The target is an N-acetyltransferase from Planctomycetota.

Target sequence: MNSSATYRVRPVRDNDVPGIVNLIRRVYAEYGQTLDQAEEPHVFDPGAYFRGHGGEFWVADADDTIVATCGVKPVGDDAELKTLYVDAAHRRQGLARRLVDLSLAHAAARDARRLILWSDTRFLDAHRLYQRLGFTLDGLRELKDSNLTWEFGFFKLL

Starting minibinder sequence: MTEEEEKRILKALKKEGERLIRKFNNAKSQEEKEEVAEEIEEFLKIFYKIMRIIKRARERRARERR

Folding the sequences together gives this model.
Amino acid sequence: MNSSATYRVRPVRDNDVPGIVNLIRRVYAEYGQTLDQAEEPHVFDPGAYFRGHGGEFWVADADDTIVATCGVKPVGDDAELKTLYVDAAHRRQGLARRLVDLSLAHAAARDARRLILWSDTRFLDAHRLYQRLGFTLDGLRELKDSNLTWEFGFFKLL
Amino acid sequence: MTEEEEKRILKALKKEGERLIRKFNNAKSQEEKEEVAEEIEEFLKIFYKIMRIIKRARERRARERR
């Protein structure tokens, strides 16, 4: 139990990018994966990728350290949630749920038909969270990336 | 493993994964959903064994082209 942590959940600022990259590298290392800027350019400029296209990108800040991320952006009549990561030391504190709820609210306020997402098939805890939050599992895809990533697709009607 | 064999295997894995997803969504109880979730987890174990084999085969073919 971490009853002393104070999290500031807020929109991303440009100077957060090194902290975001460091977080994602730490999460990827748990699975033997690497972060490649050419494959995931949205991580290296989330303001342009998300907010610049009608979305938003949030971070959770604990004592000036970025410990969680999540973004959302419009895709046709839908919105897509992307880049949801939580530092291992800060899991089970409700951060992932809080960030997904922000994404759902952002998408609903903009009349998206549904919130969609694609989650690495290895992220079992994330899949369970999405199902508890009322998402439907309905897809499987190959990314054809250097990590040989396959993803489950989820959606929630808004 | 040849490139053609690899494509057939990946297509078969995708079809089986999609079948299990439909089975999960068609389940009529929480107990049935949990049983299918276990089937999906077992499928993923086999899936990632096959992904390791494919990765090694791709690396071998890349070396042989040099």
């Amino acid at each position: 139990m971490n009853s002393s942590a104070t999290y500031r959940v807020r929109p991303v600022r440009d100077n957060d990018v090194p902290g975001i990259v460091n977080l994602i590298r730490r999460v990827y290392a748990e699975y033997g994966q690497t972060l490649d800027q050419a494959e995931e350019p949205h991580v290296f400029d989330p303001g342009a990728y998300f907010r610049g296209h009608g979305g938003e990108f949030w971070v959770a800040d604990a004592d000036d350290t970025i410990v969680a991320t999540c973004g959302v952006k419009p895709v046709g009549d839908d919105a897509e949630l992307k880049t949801l990561y939580v530092d291992a030391a800060h899991r089970r504190q409700g951060l992932a749920r809080r960030l997904v709820d922000l994404s759902l609210a952002h998408a609903a306020a903009r009349d998206a038909r549904r919130l969609i997402l694609w989650s690495d098939t290895r992220f079992l805890d994330a899949h369970r969270l999405y199902q508890r939050l009322g998402f439907t599992l309905d897809g499987l895809r190959e990314l054809k990336d250097s990590n040989l990533t396959w993803e489950f697709g989820f959606f929630k009607l808004l | 493993m040849t490139e053609e064999e690899e494509k057939r295997i990946l297509k078969a894995l995708k079809k089986e994964g999609e079948r299990l997803i439909r089975k999960f969504n068609n389940a009529k109880s929480q107990e049935e959903k949990e049983e299918v979730a276990e089937e999906i987890e077992e499928f993923l174990k086999i899936f990632y064994k096959i992904m390791r084999i494919i990765k090694r085969a791709r690396e071998r073919r890349a070396r042989e082209r040099r």

All structures and binding effects described here are predicted by computation, and none has been measured.

Round 1 changes binder leucine 10 to lysine in the first helix, where the leucine only grazes target Glu142 and Trp150. The mutant scores above the starting design and becomes the current lead. Lys10 lies against both residues and forms a salt bridge with Glu142, while binder Ile40 loses contact with target Phe152. A long side chain with a charged tip probably suits this mixed aromatic and polar patch.

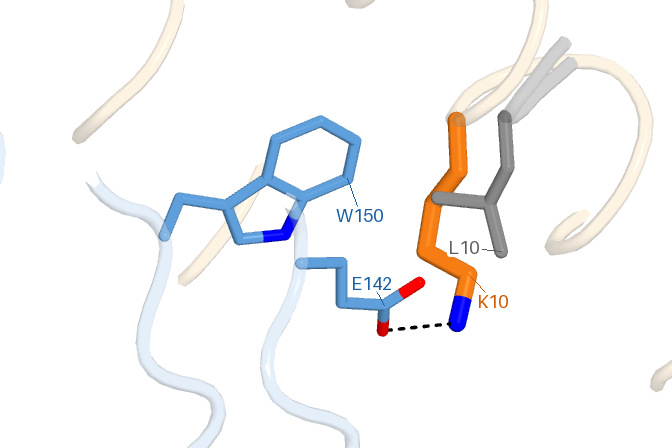
Leucine 10 to lysine beside Glu142 and Trp150, with the old side chain gray, the new one orange and target residues blue. The close-ups each come from a single predicted structure, whose polar contacts are dashed; only those that persist from model to model count as bonds in the text.

Round 2 pairs glycine 17 to arginine with isoleucine 21 to tyrosine, both in the first helix. Gly17 brushes target Leu140, and Ile21 rests on Leu137, Asp138, Gly139 and Phe152. The pair scores below the current lead. The binder docks differently, with Arg17 on Trp150 and salt-bridged to Glu142, and Tyr21 on Leu140 and Trp150. The added bulk may not fit the original pose, though neither mutation can be singled out.

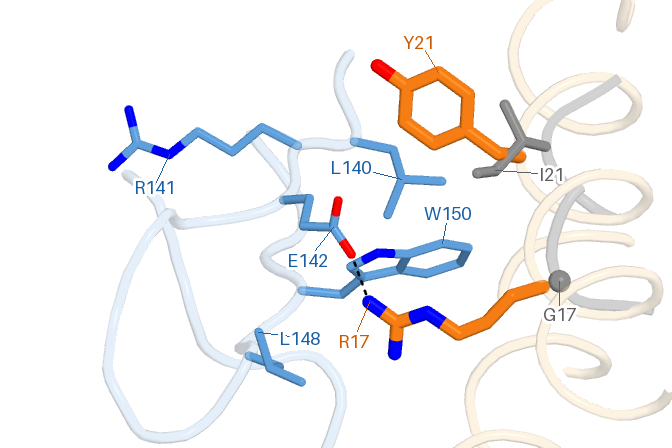
Glycine 17 to arginine and isoleucine 21 to tyrosine near target Leu140, Glu142 and Trp150, with the old binder overlaid on the new pose.

Round 3 changes glycine 17 to glutamine, again at the site that skims target Leu140. This design scores far below the current lead. Gln17 meets Trp150, and the pose shifts once more. Both larger residues tried here come with a displaced binder, suggesting that glycine lets the helix lie close to the target.

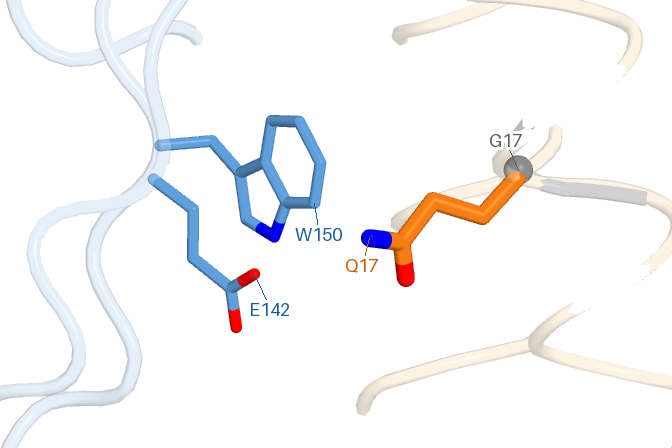
Glycine 17 to glutamine near target Glu142 and Trp150, with the old binder overlaid on the new pose.

In round 4, the mutation is glutamate 18 to lysine, at a neighbor that makes only glancing contact with target Leu140. The result scores below the current lead. Lys18 finds no lasting partner, and binder Ile21 comes away from target Gly139. The charge reversal may unsettle the helix's position, but the contacts offer little explanation.

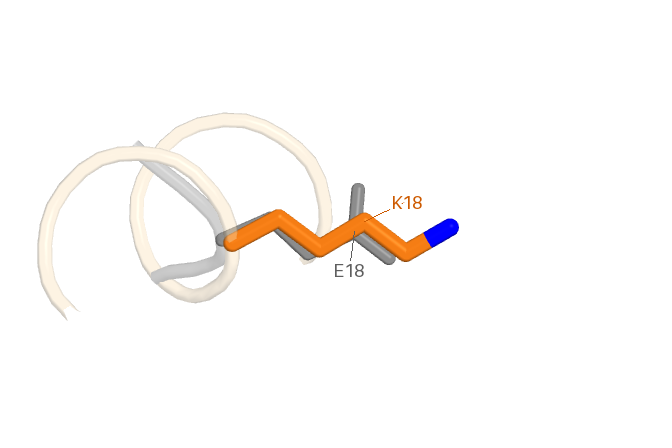
Glutamate 18 to lysine, with the old binder overlaid on the new pose and no target residue near enough to draw.

Round 5 takes tyrosine 48 to proline in the second helix, where the tyrosine leans on target Arg122. It scores far below the current lead. Pro48 has no stable target contact, although binder Lys14 gains a hydrogen bond to the backbone of Leu140. Proline lacks the amide hydrogen needed for helical bonding, so a distorted helix is the likely cause.

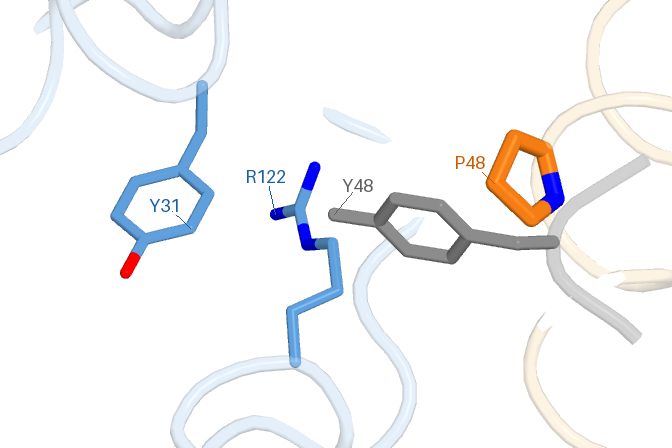
Tyrosine 48 to proline, shown with target Tyr31 and Arg122.

Round 6 combines phenylalanine 24 to tryptophan with glutamate 41 to glutamine. Phe24, in the first helix, touches target Gln131, and Glu41, in the second, forms a salt bridge with Arg128. Together they score far below the current lead. Trp24 reaches both Gln131 and Leu137, while Gln41 gives up the salt bridge and settles against Leu124. Crowding by the larger ring or the lost charge could be responsible, and this round cannot separate them.

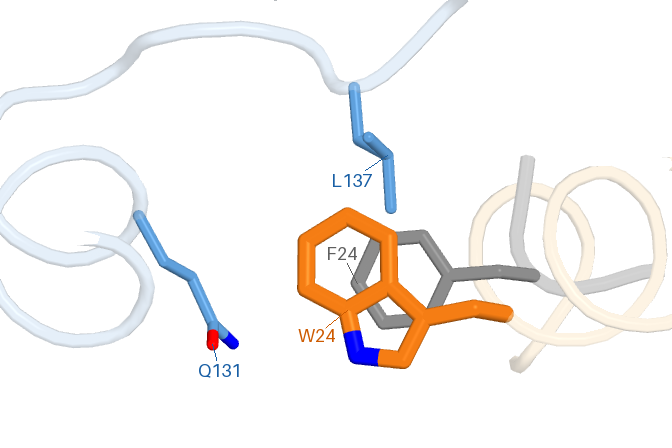
Phenylalanine 24 to tryptophan, shown with target Gln131 and Leu137.

Round 7 changes tyrosine 48 to arginine, replacing the ring that lies against target Arg122. The design scores about level with the current lead, which stays in place. Arg48 also lies against Arg122, despite their shared charge. The aromatic ring therefore seems dispensable, and the proline result looks more like a backbone problem.

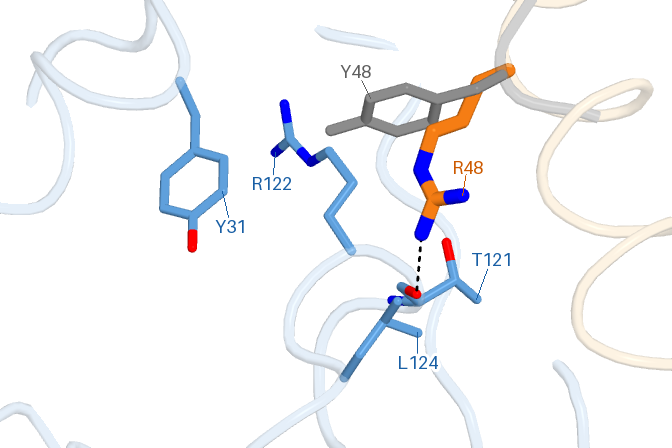
Tyrosine 48 to arginine among target Tyr31, Thr121, Arg122 and Leu124.

Round 8 changes phenylalanine 47 to leucine, at a second-helix position that sits on target Trp150. Scoring above the current lead, this design takes its place. Leu47 keeps the Trp150 contact. Elsewhere on the binder, Lys14 gains a hydrogen bond to the Leu140 backbone, Phe43 now meets Leu140, and Glu41 loses its salt bridge with Arg128. The smaller hydrophobic side chain may let both helices settle closer to the strand carrying Leu140.

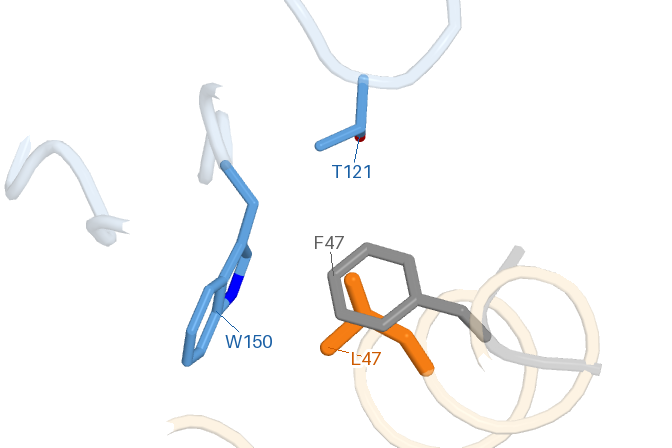
Phenylalanine 47 to leucine beside target Thr121 and Trp150.

Round 9 joins isoleucine 21 to alanine with tyrosine 48 to arginine. Ile21 covers target Leu137, Asp138, Gly139 and Phe152, while Tyr48 hydrogen-bonds to Thr121 and touches Arg122. The combination scores far below the current lead. Ala21 retains only Leu137, and Arg48 only Arg122. Binder Phe24, Ile40 and Glu41 regain contacts with Gln131, Phe152 and Arg128, respectively. Since Arg48 alone makes little difference on the earlier lead, the gap left at position 21 is the likelier cause.

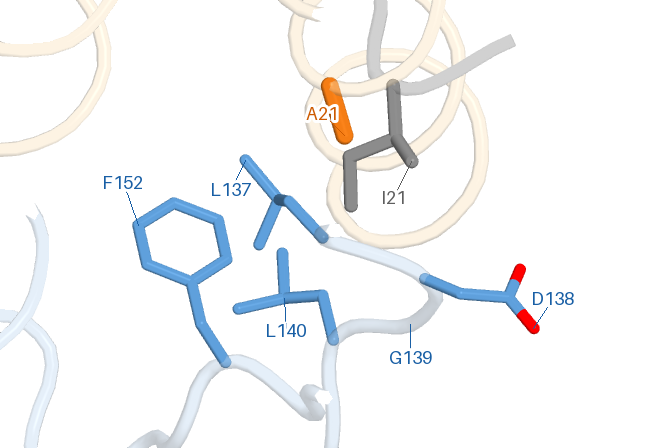
Isoleucine 21 to alanine over target Leu137, Asp138, Gly139, Leu140 and Phe152.

Round 10 makes two mutations, lysine 14 to glutamate and methionine 51 to glutamine. Lys14 hydrogen-bonds to the target's Leu140 backbone and lies on Trp150, while Met51, in the second helix, contacts Leu148 and Trp150. The design scores far below the current lead. Glu14 stays on Trp150 without the hydrogen bond, and Gln51 leaves Trp150 but touches Leu148 and bonds to its backbone. Binder Lys10 also slips off Trp150 and approaches the like-charged target Lys144. Thinner coverage of Trp150 and the lost Leu140 bond are plausible causes, but neither mutation is tested alone.

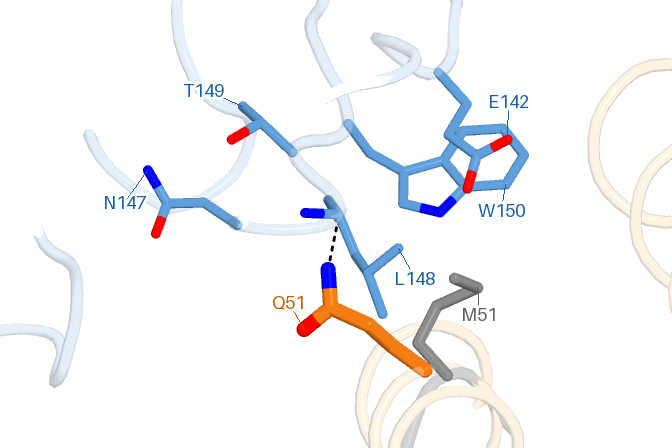
Methionine 51 to glutamine near target Glu142, Asn147, Leu148, Thr149 and Trp150.

Round 11 turns glutamate 35 to arginine, at a second-helix site with no persistent target contact. It scores about the same as the current lead and is not kept. Arg35 is equally unengaged, which probably explains why reversing the charge matters so little.

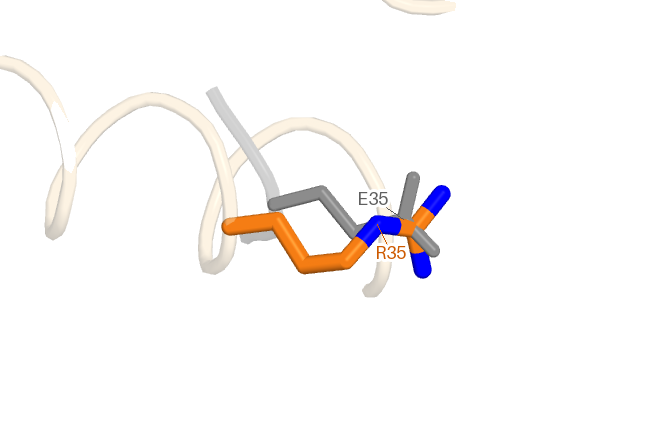
Glutamate 35 to arginine, with no target residue close enough to draw.

Round 12 changes asparagine 26 to alanine in the first helix, where the asparagine has no regular target partner. The mutant scores on a par with the current lead, which stands. Ala26 has no partner either, and renewed contact between binder Ile40 and target Phe152 brings no evident benefit.

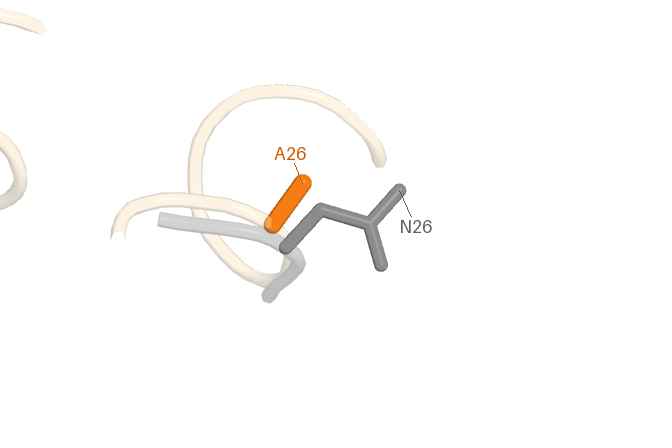
Asparagine 26 to alanine, with no target residue in drawing range.

Round 13 changes isoleucine 21 to valine, shortening the side chain over target Leu137, Asp138, Gly139 and Phe152. This scores below the current lead. Val21 loses Gly139 but holds the rest, and binder Ile40 again meets Phe152. Valine is only a methylene smaller, so the site appears sensitive to how fully it is filled, consistent with the larger drop for the alanine-containing pair.

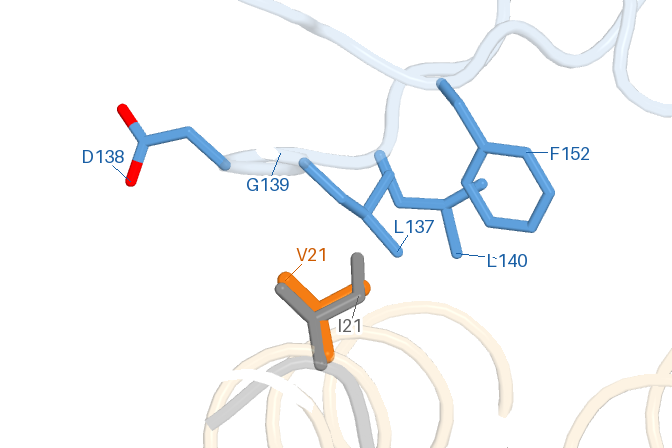
Isoleucine 21 to valine over target Leu137, Asp138, Gly139, Leu140 and Phe152.

Round 14 takes lysine 10 to glutamate, where the lysine contacts target Trp150 and forms a salt bridge with Glu142. The two designs score about evenly, and the current lead keeps its lysine. Glu10 still touches both residues, and although it sits near the like charge of Glu142, it forms a salt bridge with target Lys144. Either charge can apparently find a partner here, which may be why both do better than leucine.

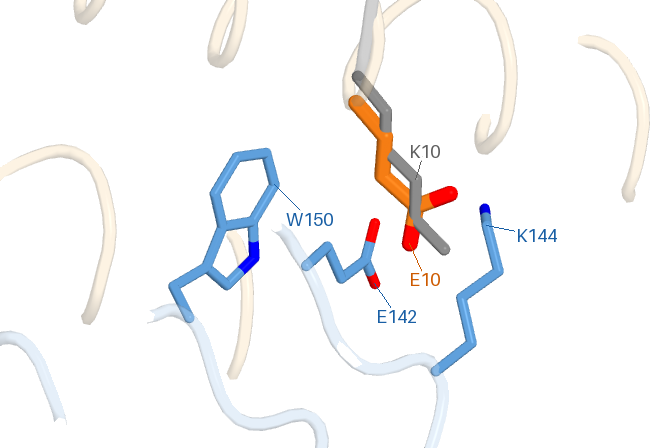
Lysine 10 to glutamate among target Glu142, Lys144 and Trp150.

Round 15 couples phenylalanine 43 to tryptophan with tyrosine 48 to alanine, both in the second helix. Phe43 touches target Leu140, while Tyr48 hydrogen-bonds to Thr121 and leans on Arg122. The pair scores above the current lead and is carried forward. Trp43 spans Leu140, Trp150 and Phe152, whereas Ala48 makes no lasting contact. Binder Lys14 trades its hydrogen bond for packing against Leu140, Glu18 also meets Leu140, and Ile21 loses Gly139. The broad indole plausibly fills this hydrophobic patch better, and alanine favors a helix, but their contributions cannot be separated.

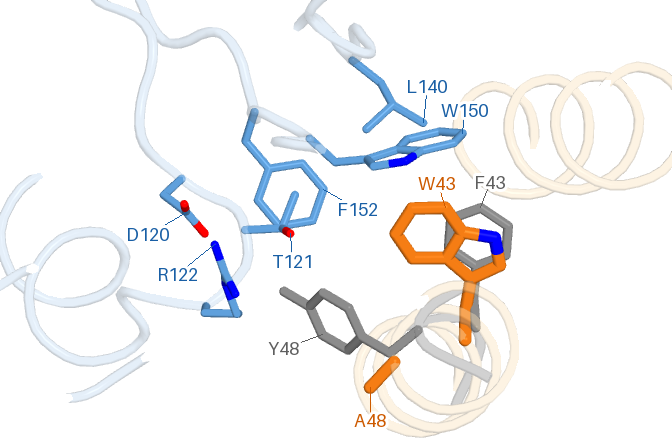
Phenylalanine 43 to tryptophan and tyrosine 48 to alanine, with target Thr121, Arg122, Leu140, Trp150 and Phe152 among the residues drawn.

Round 16 changes arginine 58 to leucine, late in the second helix, where the arginine just grazes target Leu148. It scores roughly level with the current lead and is set aside. Leu58 does sit against Leu148, but this loop contact may be too peripheral to add much.

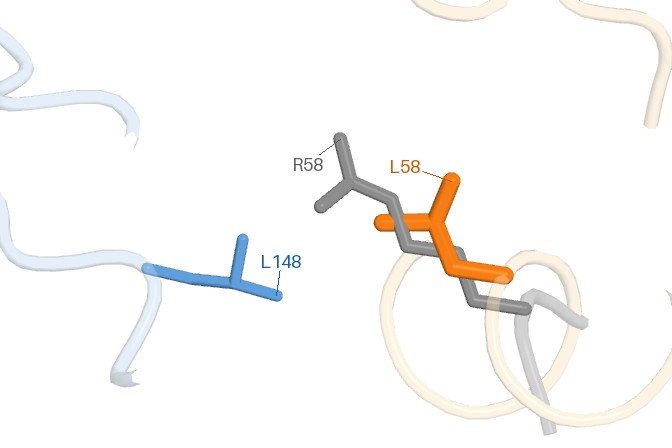
Arginine 58 to leucine beside target Leu148.

Round 17 changes glutamine 30 to glycine, early in the second helix and without steady target contact. The design scores much like the current lead, which is retained. Gly30 also stays clear of the target, and binder Arg58 now meets Leu148 to no apparent effect.

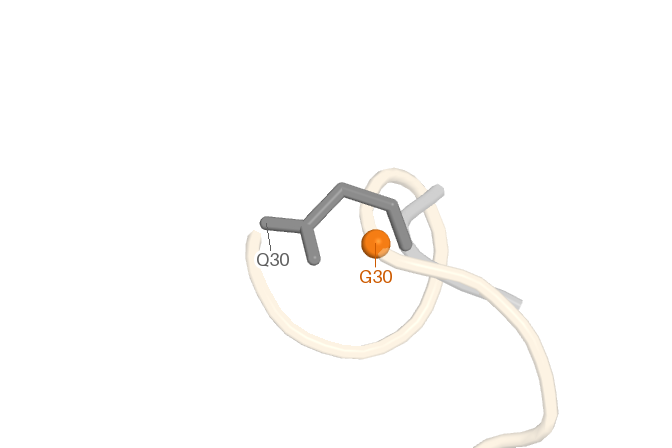
Glutamine 30 to glycine, with no target residue near enough to show.

The best design overall comes from round 15 and carries leucine 10 to lysine, phenylalanine 43 to tryptophan, phenylalanine 47 to leucine and tyrosine 48 to alanine. It scores far above the starting design, and its interface is predicted with confidence.

Final sequence: MTEEEEKRIKKALKKEGERLIRKFNNAKSQEEKEEVAEEIEEWLKILAKIMRIIKRARERRARERR

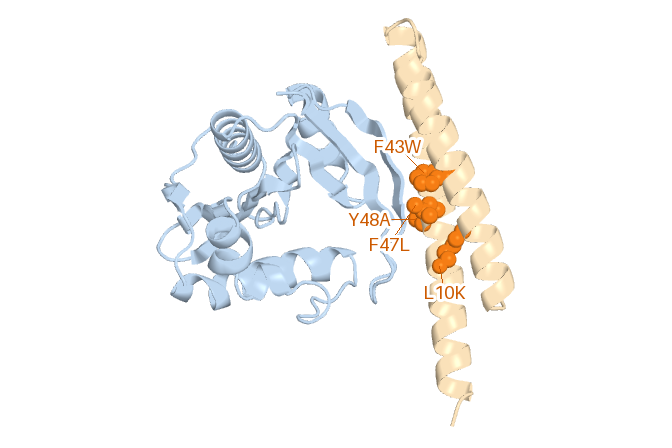
The final complex, with the target pale blue, the binder pale orange and side chains that differ from the start as orange spheres.

The predictions favor a binder that covers the target's strand residues Leu137, Leu140, Trp150 and Phe152 with well-fitted hydrophobic side chains. On the binder's second helix, that means leucine rather than phenylalanine at 47 and, in combination with Ala48, tryptophan at 43. Leu44 on target Thr121 and Phe152, Met51 on Leu148 and Trp150, and Lys55 on Leu148 complete that side, though none is varied alone.

On the first helix, the predictions favor isoleucine at 21, glycine at 17 and a charged residue at 10 that can pair with target Glu142 or Lys144. Lys14 and Glu18 lie against Leu140, and the untested Asn25 hydrogen-bonds to the Leu137 backbone. Positions 26, 30, 35 and 58 tolerate the substitutions tried without gain.

The changes to avoid, by these predictions, are bulk at 17, a smaller residue at 21, lysine at 18 and proline at 48, along with the pairings of Trp24 with Gln41 and Glu14 with Gln51. New salt bridges and hydrogen bonds do not by themselves improve predicted binding, and the favored designs keep the original pose and a close fit around target Leu140, Trp150 and Phe152.